# Side-chain substitutions in a minibinder against a cupin domain protein

The target was a cupin domain-containing protein from Actinomycetota.

Target sequence: MKFEFVTGAPISEEQALREAAEMGLHAIAYDHQQTEDSEVHFHEFNVNIWLISGEAAFATPDGEIYEAKSGCRLSAPAGWLHQELISPTHRLVLGTNIPASEWTQPIDKTEPGMLRA

Starting binder sequence: SSPGEEKARRMRAAKRMVQRIFHTVKIQIHALLAAGKRPTLYEEAEEHFNTVVGGAFAGHDFSDDERRFIREAAGELVQEFLRQQ

This is the structural model for those sequences.
Amino acid sequence: MKFEFVTGAPISEEQALREAAEMGLHAIAYDHQQTEDSEVHFHEFNVNIWLISGEAAFATPDGEIYEAKSGCRLSAPAGWLHQELISPTHRLVLGTNIPASEWTQPIDKTEPGMLRA
Amino acid sequence: SSPGEEKARRMRAAKRMVQRIFHTVKIQIHALLAAGKRPTLYEEAEEHFNTVVGGAFAGHDFSDDERRFIREAAGELVQEFLRQQ
């Protein structure tokens, strides 16, 4: 899978969950607030984010910044290096190829050996 | 940096870890609810919390006191979140 960030018309939580299901993802909806910029990290799983309401922002080590508003979608493969930037409370759907009950800890990984083969 | 600056930096790092643990467990709680696991929610959330905390400190040099603070503070957040569900 390849990194993708697209903007579009606002999408309902119900439609985002339906899209995630059609993609075969394990998906949940929830509110998140990023109270400070995170460290640069990656995850062991593919990430798909539908921003439902509010705002969020992500940065990559090469200096790119991805500002998400309602209707934005982000897809990123396992191993994608990023930071979550400080943001107010926003609602999102998170879809992953590995169910949350099976994620290894910590989910925010910082060393290359932590990536699944 | 001065001793006061180092202490402040360690406190910020500890508070950041509290939030990372809480955020992870919150996602897992939502996944449990989406799967219809309300009758066993508290037991399964506790198991997830212990697992998350057990892996949280890899690559960090927190003291025993800081680790205790982190576990207790994150646990309080998780318990409050569970009460709201």
């Amino acid at each position: 899978m390849k990194f993708e960030f697209v903007t579009g018309a606002p999408i309902s939580e119900e439609q985002a969950l339906r899209e995630a299901a059609e993609m075969g993802l394990h998906a949940i909806a929830y509110d998140h607030q990023q109270t400070e910029d995170s460290e640069v990290h990656f995850h062991e799983f593919n990430v798909n984010i539908w921003l439902i309401s509010g705002e969020a922002a992500f940065a990559t080590p090469d200096g790119e910044i991805y500002e998400a508003k309602s209707g934005c979608r982000l897809s990123a493969p396992a191993g994608w290096l990023h930071q979550e930037l400080i943001s107010p409370t926003h609602r999102l759907v998170l879809g992953t190829n590995i169910p949350a009950s099976e994620w290894t800890q910590p989910i925010d990984k910082t060393e290359p050996g932590m990536l699944r083969a | 940096s001065s001793p006061g600056e180092e202490k402040a930096r360690r406190m910020r790092a500890a508070k950041r870890m509290v939030q990372r643990i809480f955020h992870t467990v919150k996602i897992q709680i939502h996944a449990l609810l989406a799967a219809g696991k309300r009758p066993t929610l508290y037991e399964e959330a506790e198991e997830h919390f212990n697992t998350v905390v057990g892996g949280a400190f890899a690559g960090h040099d927190f003291s025993d006191d800081e680790r205790r603070f982190i576990r207790e503070a994150a646990g309080e957040l998780v318990q409050e979140f569970l009460r709201q569900q």

All structures and outcomes described here were predicted by computation, and none was measured in an experiment.

## 1. H30Q+A31D

The first candidate carried H30Q+A31D in the binder's first helix, and its predicted affinity was far lower. Binder His30 had rested against target Ile28 and Tyr30, while Ala31 had grazed target Ile28 and Ala100. The candidate could not be placed reliably. A charge beside these nonpolar groups may have been costly, but neither substitution was tested alone. The starting sequence remained the working design.

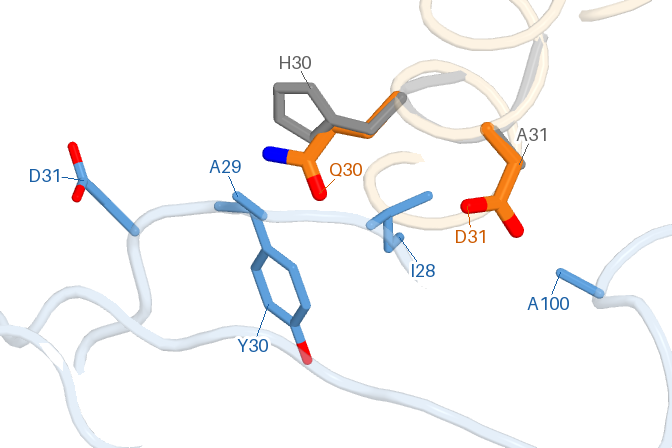
H30Q+A31D is overlaid on the earlier pose, with old side chains in gray, new ones in orange, and target residues, including Ile28, Tyr30 and Ala100, in blue. These views use one predicted model apiece and draw its polar contacts as dashes; the text counts only contacts that most of the models share.

## 2. V52I

V52I, in the second helix, was predicted to be harmless but brought no gain and was not kept. Isoleucine lay against target Gln105 as valine had, so its extra carbon found no new partner. Elsewhere, binder Ile27 and His48 lost their contacts with target Ile28 and Ser101, respectively.

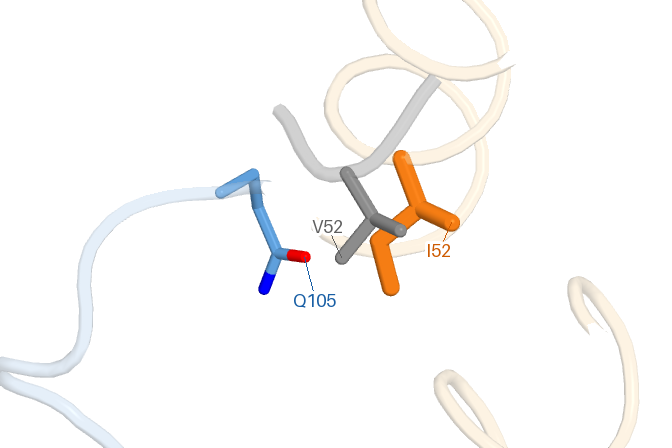
V52I is shown beside target Gln105.

## 3. H23N

Predicted affinity stayed about level with H23N in the first helix, and the working design stood. Binder His23 had contacted target Tyr30 and His32 and hydrogen-bonded to the latter. The smaller asparagine retained only the packing against His32, suggesting that the ring and its hydrogen bond were dispensable.

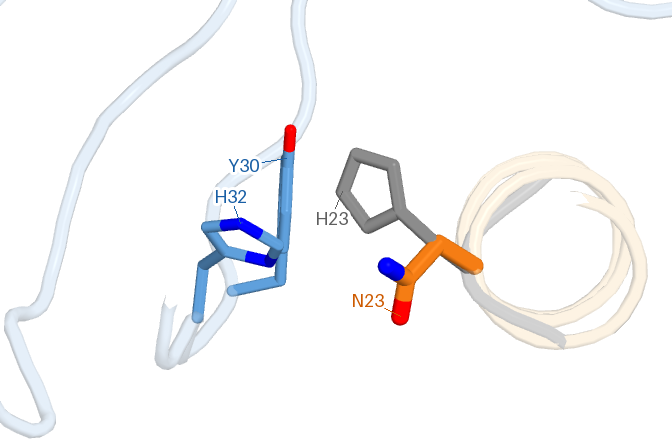
H23N is shown with target Tyr30 and His32.

## 4. I27V+A58S

The pair I27V+A58S was predicted to be very harmful. Binder Ile27, in the first helix, had nestled among target Ile28, Tyr30, Leu94 and Trp103, whereas the binder's loop residue Ala58 had no steady partner. No dependable complex emerged. Shortening the side chain in that hydrophobic patch seemed the likelier cause, although a role for the serine could not be excluded.

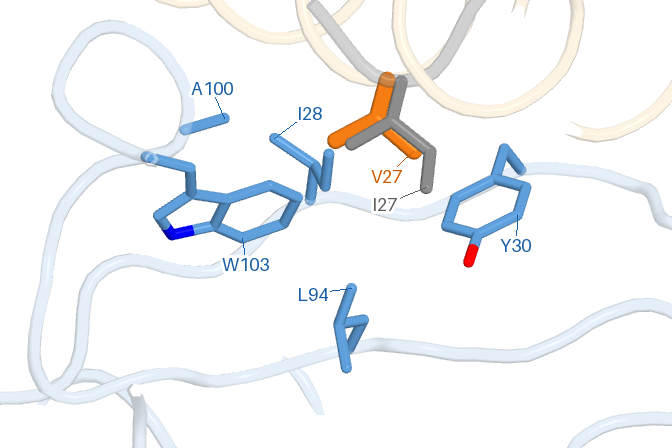
I27V is shown among target Ile28, Tyr30, Leu94 and Trp103.

## 5. I27Y+H30M

With I27Y+H30M, predicted affinity was much lower. The original binder residues, about one helical turn apart, had shared target Ile28 and Tyr30, and their replacement left the binding arrangement uncertain. Tyrosine may have been too bulky or polar for the space isoleucine occupied, but its effect could not be separated from methionine's.

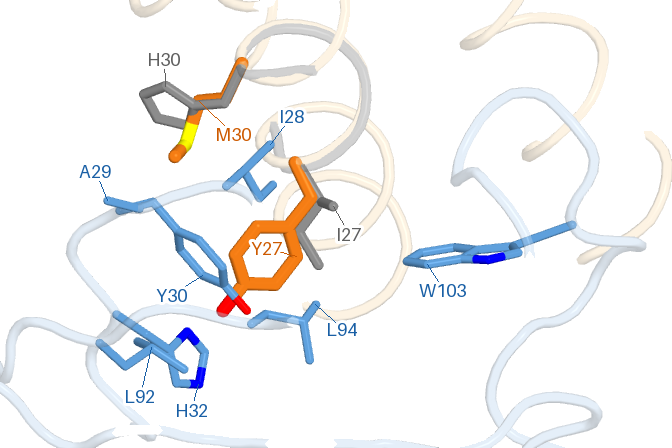
I27Y+H30M is overlaid on the earlier pose near target Ile28, Tyr30, Leu94 and Trp103.

## 6. R20H+H30Y

R20H+H30Y, both in the first helix, lowered predicted affinity. Binder Arg20 had formed a salt bridge with target Asp108 and a hydrogen bond to its backbone. Histidine, shorter and mostly uncharged, would struggle to replace these, and tyrosine might have crowded target Ile28 and Tyr30. Without a trustworthy structure, either explanation remained possible.

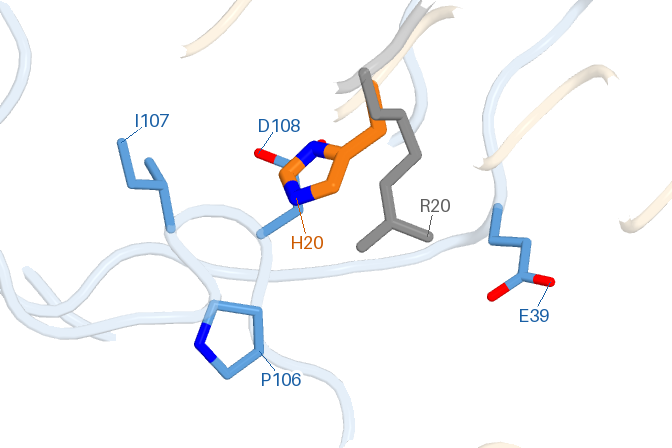
R20H is shown with target Glu39, Pro106, Ile107 and Asp108.

## 7. G55L

In the second helix, G55L was predicted to be harmful. Binder Gly55 had only brushed target Gln105 and Pro106, and the leucine candidate had no well-defined position on the target. The helix may have passed too close to this target loop to admit a large side chain.

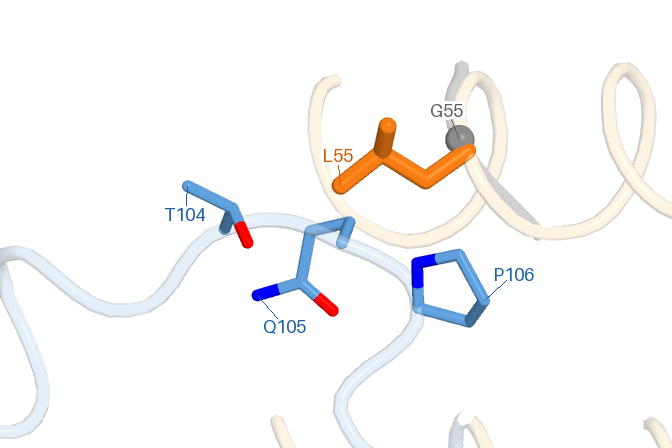
G55L is overlaid on the earlier pose beside target Thr104, Gln105 and Pro106.

## 8. H30V

H30V gave far higher predicted affinity, and this candidate became the working design. Valine met target Ile28 and Tyr30 just as histidine had, so the contacts alone did not explain the gain. A compact, nonpolar side chain plausibly fitted this surface better than a polar ring. The larger glutamine, methionine and tyrosine had appeared only in pairs, leaving their individual effects unknown.

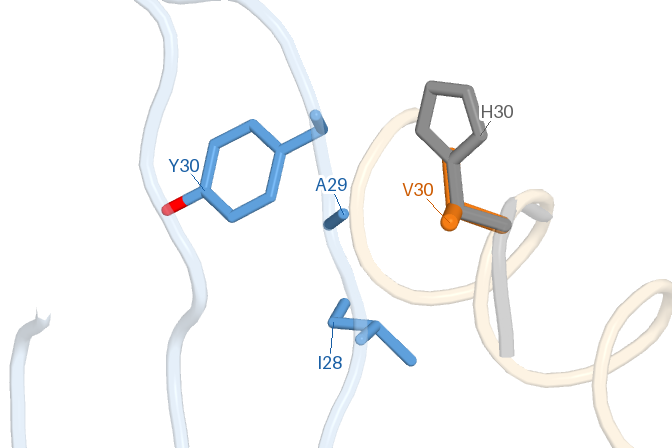
H30V is shown against target Ile28, Ala29 and Tyr30.

## 9. H23I

Made on the new working design, H23I was predicted to be neutral and was not retained. Isoleucine preserved the contacts with target Tyr30 and His32 but gave up the hydrogen bond. Meanwhile, binder Lys15 reached target Glu36, and binder Gln19 hydrogen-bonded to target Thr35. These additions may have offset a loss, though the asparagine result also pointed to a tolerant position.

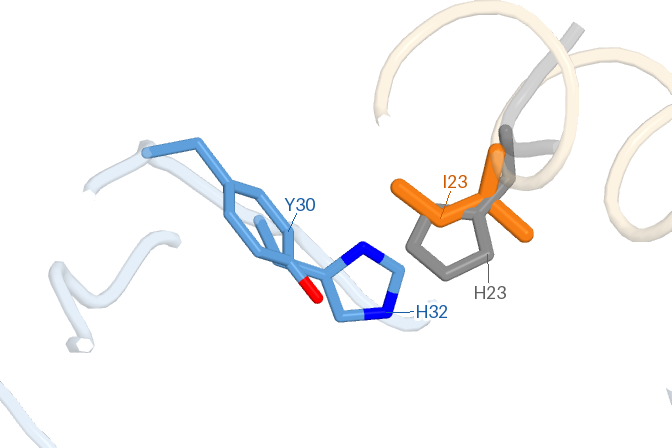
H23I is shown with target Tyr30 and His32.

## 10. Q28K

Predicted affinity fell with Q28K in the first helix. Binder Gln28 had lightly touched target Ala100 and Gln105, and lysine gained a hydrogen bond to the Ala100 backbone. However, binder Arg16 stopped packing against target Glu36, and binder His23 lost its contact with target Tyr30 and its hydrogen bond to target His32. The local gain apparently came at the expense of fit further along the helix.

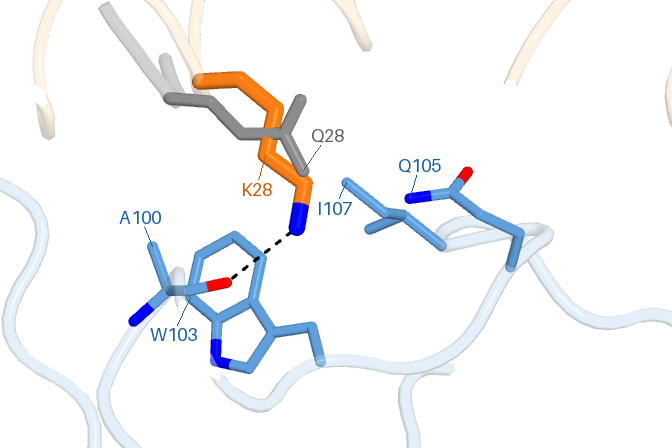
Q28K is shown near target Ala100, Trp103, Gln105 and Ile107.

## 11. V52R

V52R was predicted to be strongly harmful. Binder Val52 had leaned on target Gln105, but no reliable placement was found with arginine. Since isoleucine had been tolerated here, the likely difficulty was fitting a long, charged side chain where a short, nonpolar one had sat.

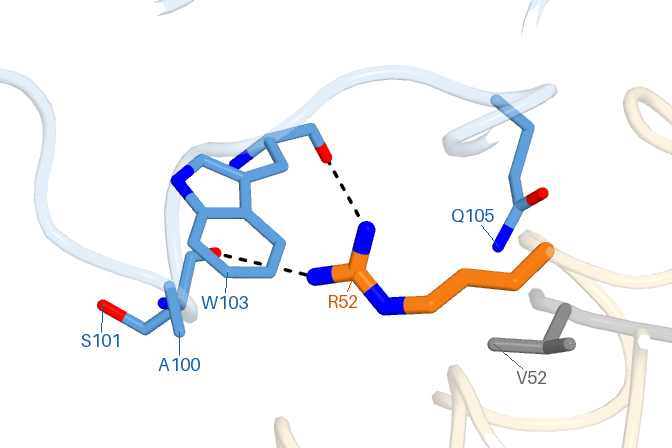
V52R is shown with target Ala100, Ser101, Trp103 and Gln105.

## 12. K26Y

Much lower predicted affinity followed K26Y in the first helix. Binder Lys26 had donated a hydrogen bond to the backbone of target Asp31, whereas tyrosine settled against target Tyr30. The aromatic contact seemed a poor exchange for that polar anchor.

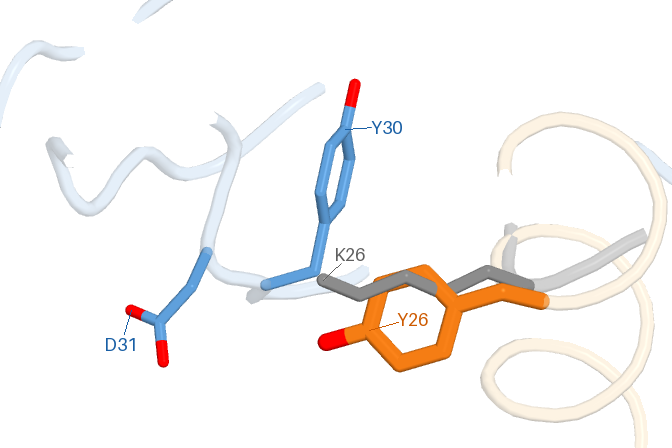
K26Y is shown beside target Tyr30 and Asp31.

## 13. K26R

K26R conserved the positive charge and was also predicted to be very harmful. The complex was too uncertain to show whether the bond to target Asp31 survived. Together with the tyrosine result, this suggested that the site depended on lysine's particular reach and small amino group, and that charge alone was insufficient.

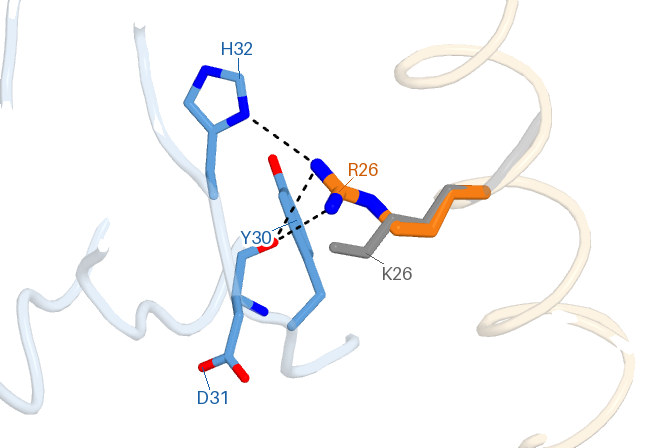
K26R is shown with target Tyr30, Asp31 and His32.

## 14. R16I

R16I, in the first helix, left predicted affinity essentially unchanged and was not adopted. Isoleucine still touched target Glu36 but could not form arginine's salt bridge. Binder His23 also lost its packing with target Tyr30 and its bond to target His32, and binder Ile27 parted from target Ile28. New hydrogen bonds, from binder Gln19 to target Thr35 and from binder His60 to target Glu39, may have compensated.

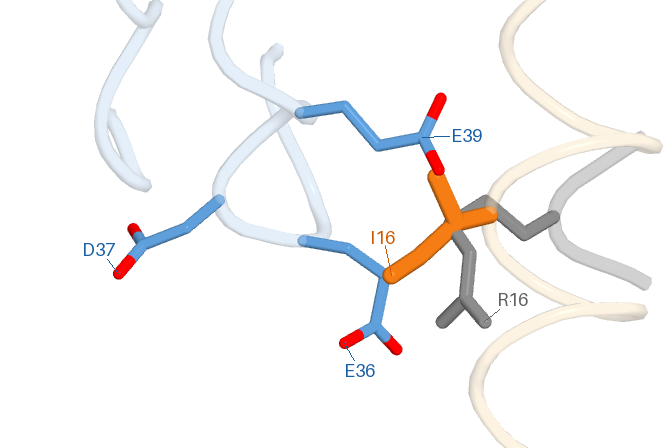
R16I is shown near target Glu36, Asp37 and Glu39.

## 15. T24L

The first-helix substitution T24L was predicted to be very helpful and joined H30V in the working design. Both threonine and leucine contacted target Ile107, but the larger, wholly nonpolar leucine probably covered it better, and leucine generally favors helices.

Neighboring contacts shifted too. Binder Arg20 gained a hydrogen bond to target His41 and a salt bridge with target Glu84. Binder His23 moved its hydrogen bond from target His32 to Tyr30, while binder Val52 drew away from target Gln105.

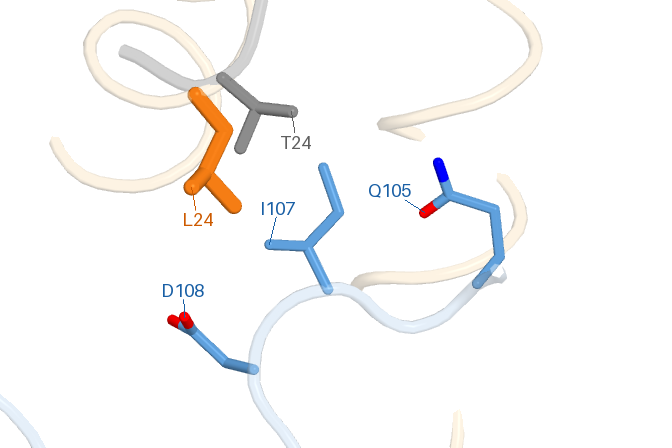
T24L is shown with target Gln105, Ile107 and Asp108.

## 16. Q19H+V52I

Predicted affinity was higher with Q19H+V52I, and both substitutions were kept. In the first helix, binder His19 only skimmed target Thr35, as glutamine had. Binder Val52 had been at the edge of contact with target Gln105 and Ile107, and isoleucine now packed against Ile107. Binder Arg16 also gained contact with target Ser38. V52I, neutral earlier, may have become useful once Leu24 was present, but the pairing prevented assigning it the credit.

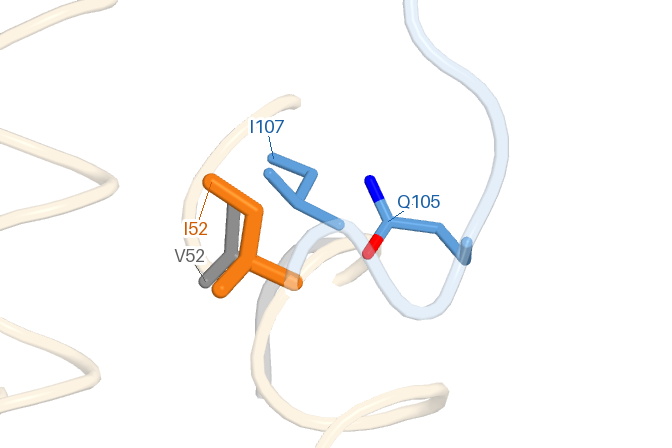
V52I is shown beside target Gln105 and Ile107.

## The final design

The best design combined Q19H+T24L+H30V+V52I. Its interface was modelled with confidence, and its predicted affinity was far higher than that of the starting binder.

Final binder sequence: SSPGEEKARRMRAAKRMVHRIFHLVKIQIVALLAAGKRPTLYEEAEEHFNTIVGGAFAGHDFSDDERRFIREAAGELVQEFLRQQ

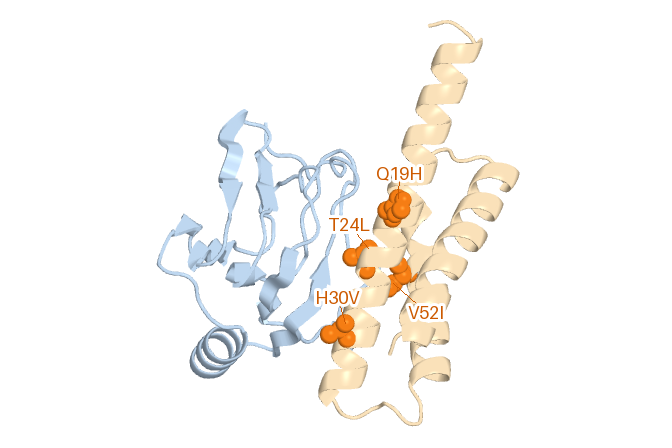
The final complex is shown with the target in pale blue, the binder in pale orange, and side chains that differ from the start as orange spheres.

## What the predictions favored

The predictions favored a nonpolar face on the binder's first helix. It comprised leucine at position 24 against target Ile107, isoleucine at 27 among target Ile28, Tyr30, Leu94 and Trp103, and compact valine at 30 against target Ile28 and Tyr30. Both large gains came from replacing a polar side chain on this face with an aliphatic one.

Polar anchors flanked these contacts. Binder position 26 called for lysine, bonded to the backbone of target Asp31. Binder Arg20 engaged target His41, Glu84 and Asp108, although its importance was never tested alone. Binder positions 16 and 23 were more permissive, and position 52 in the second helix accepted valine or isoleucine.

The predictions argued against tyrosine or arginine at binder position 26, lysine at 28, arginine at 52 and leucine at 55. On the weaker evidence of paired substitutions, they also discouraged resizing binder Ile27, placing a large residue at 30 or introducing an acid at 31.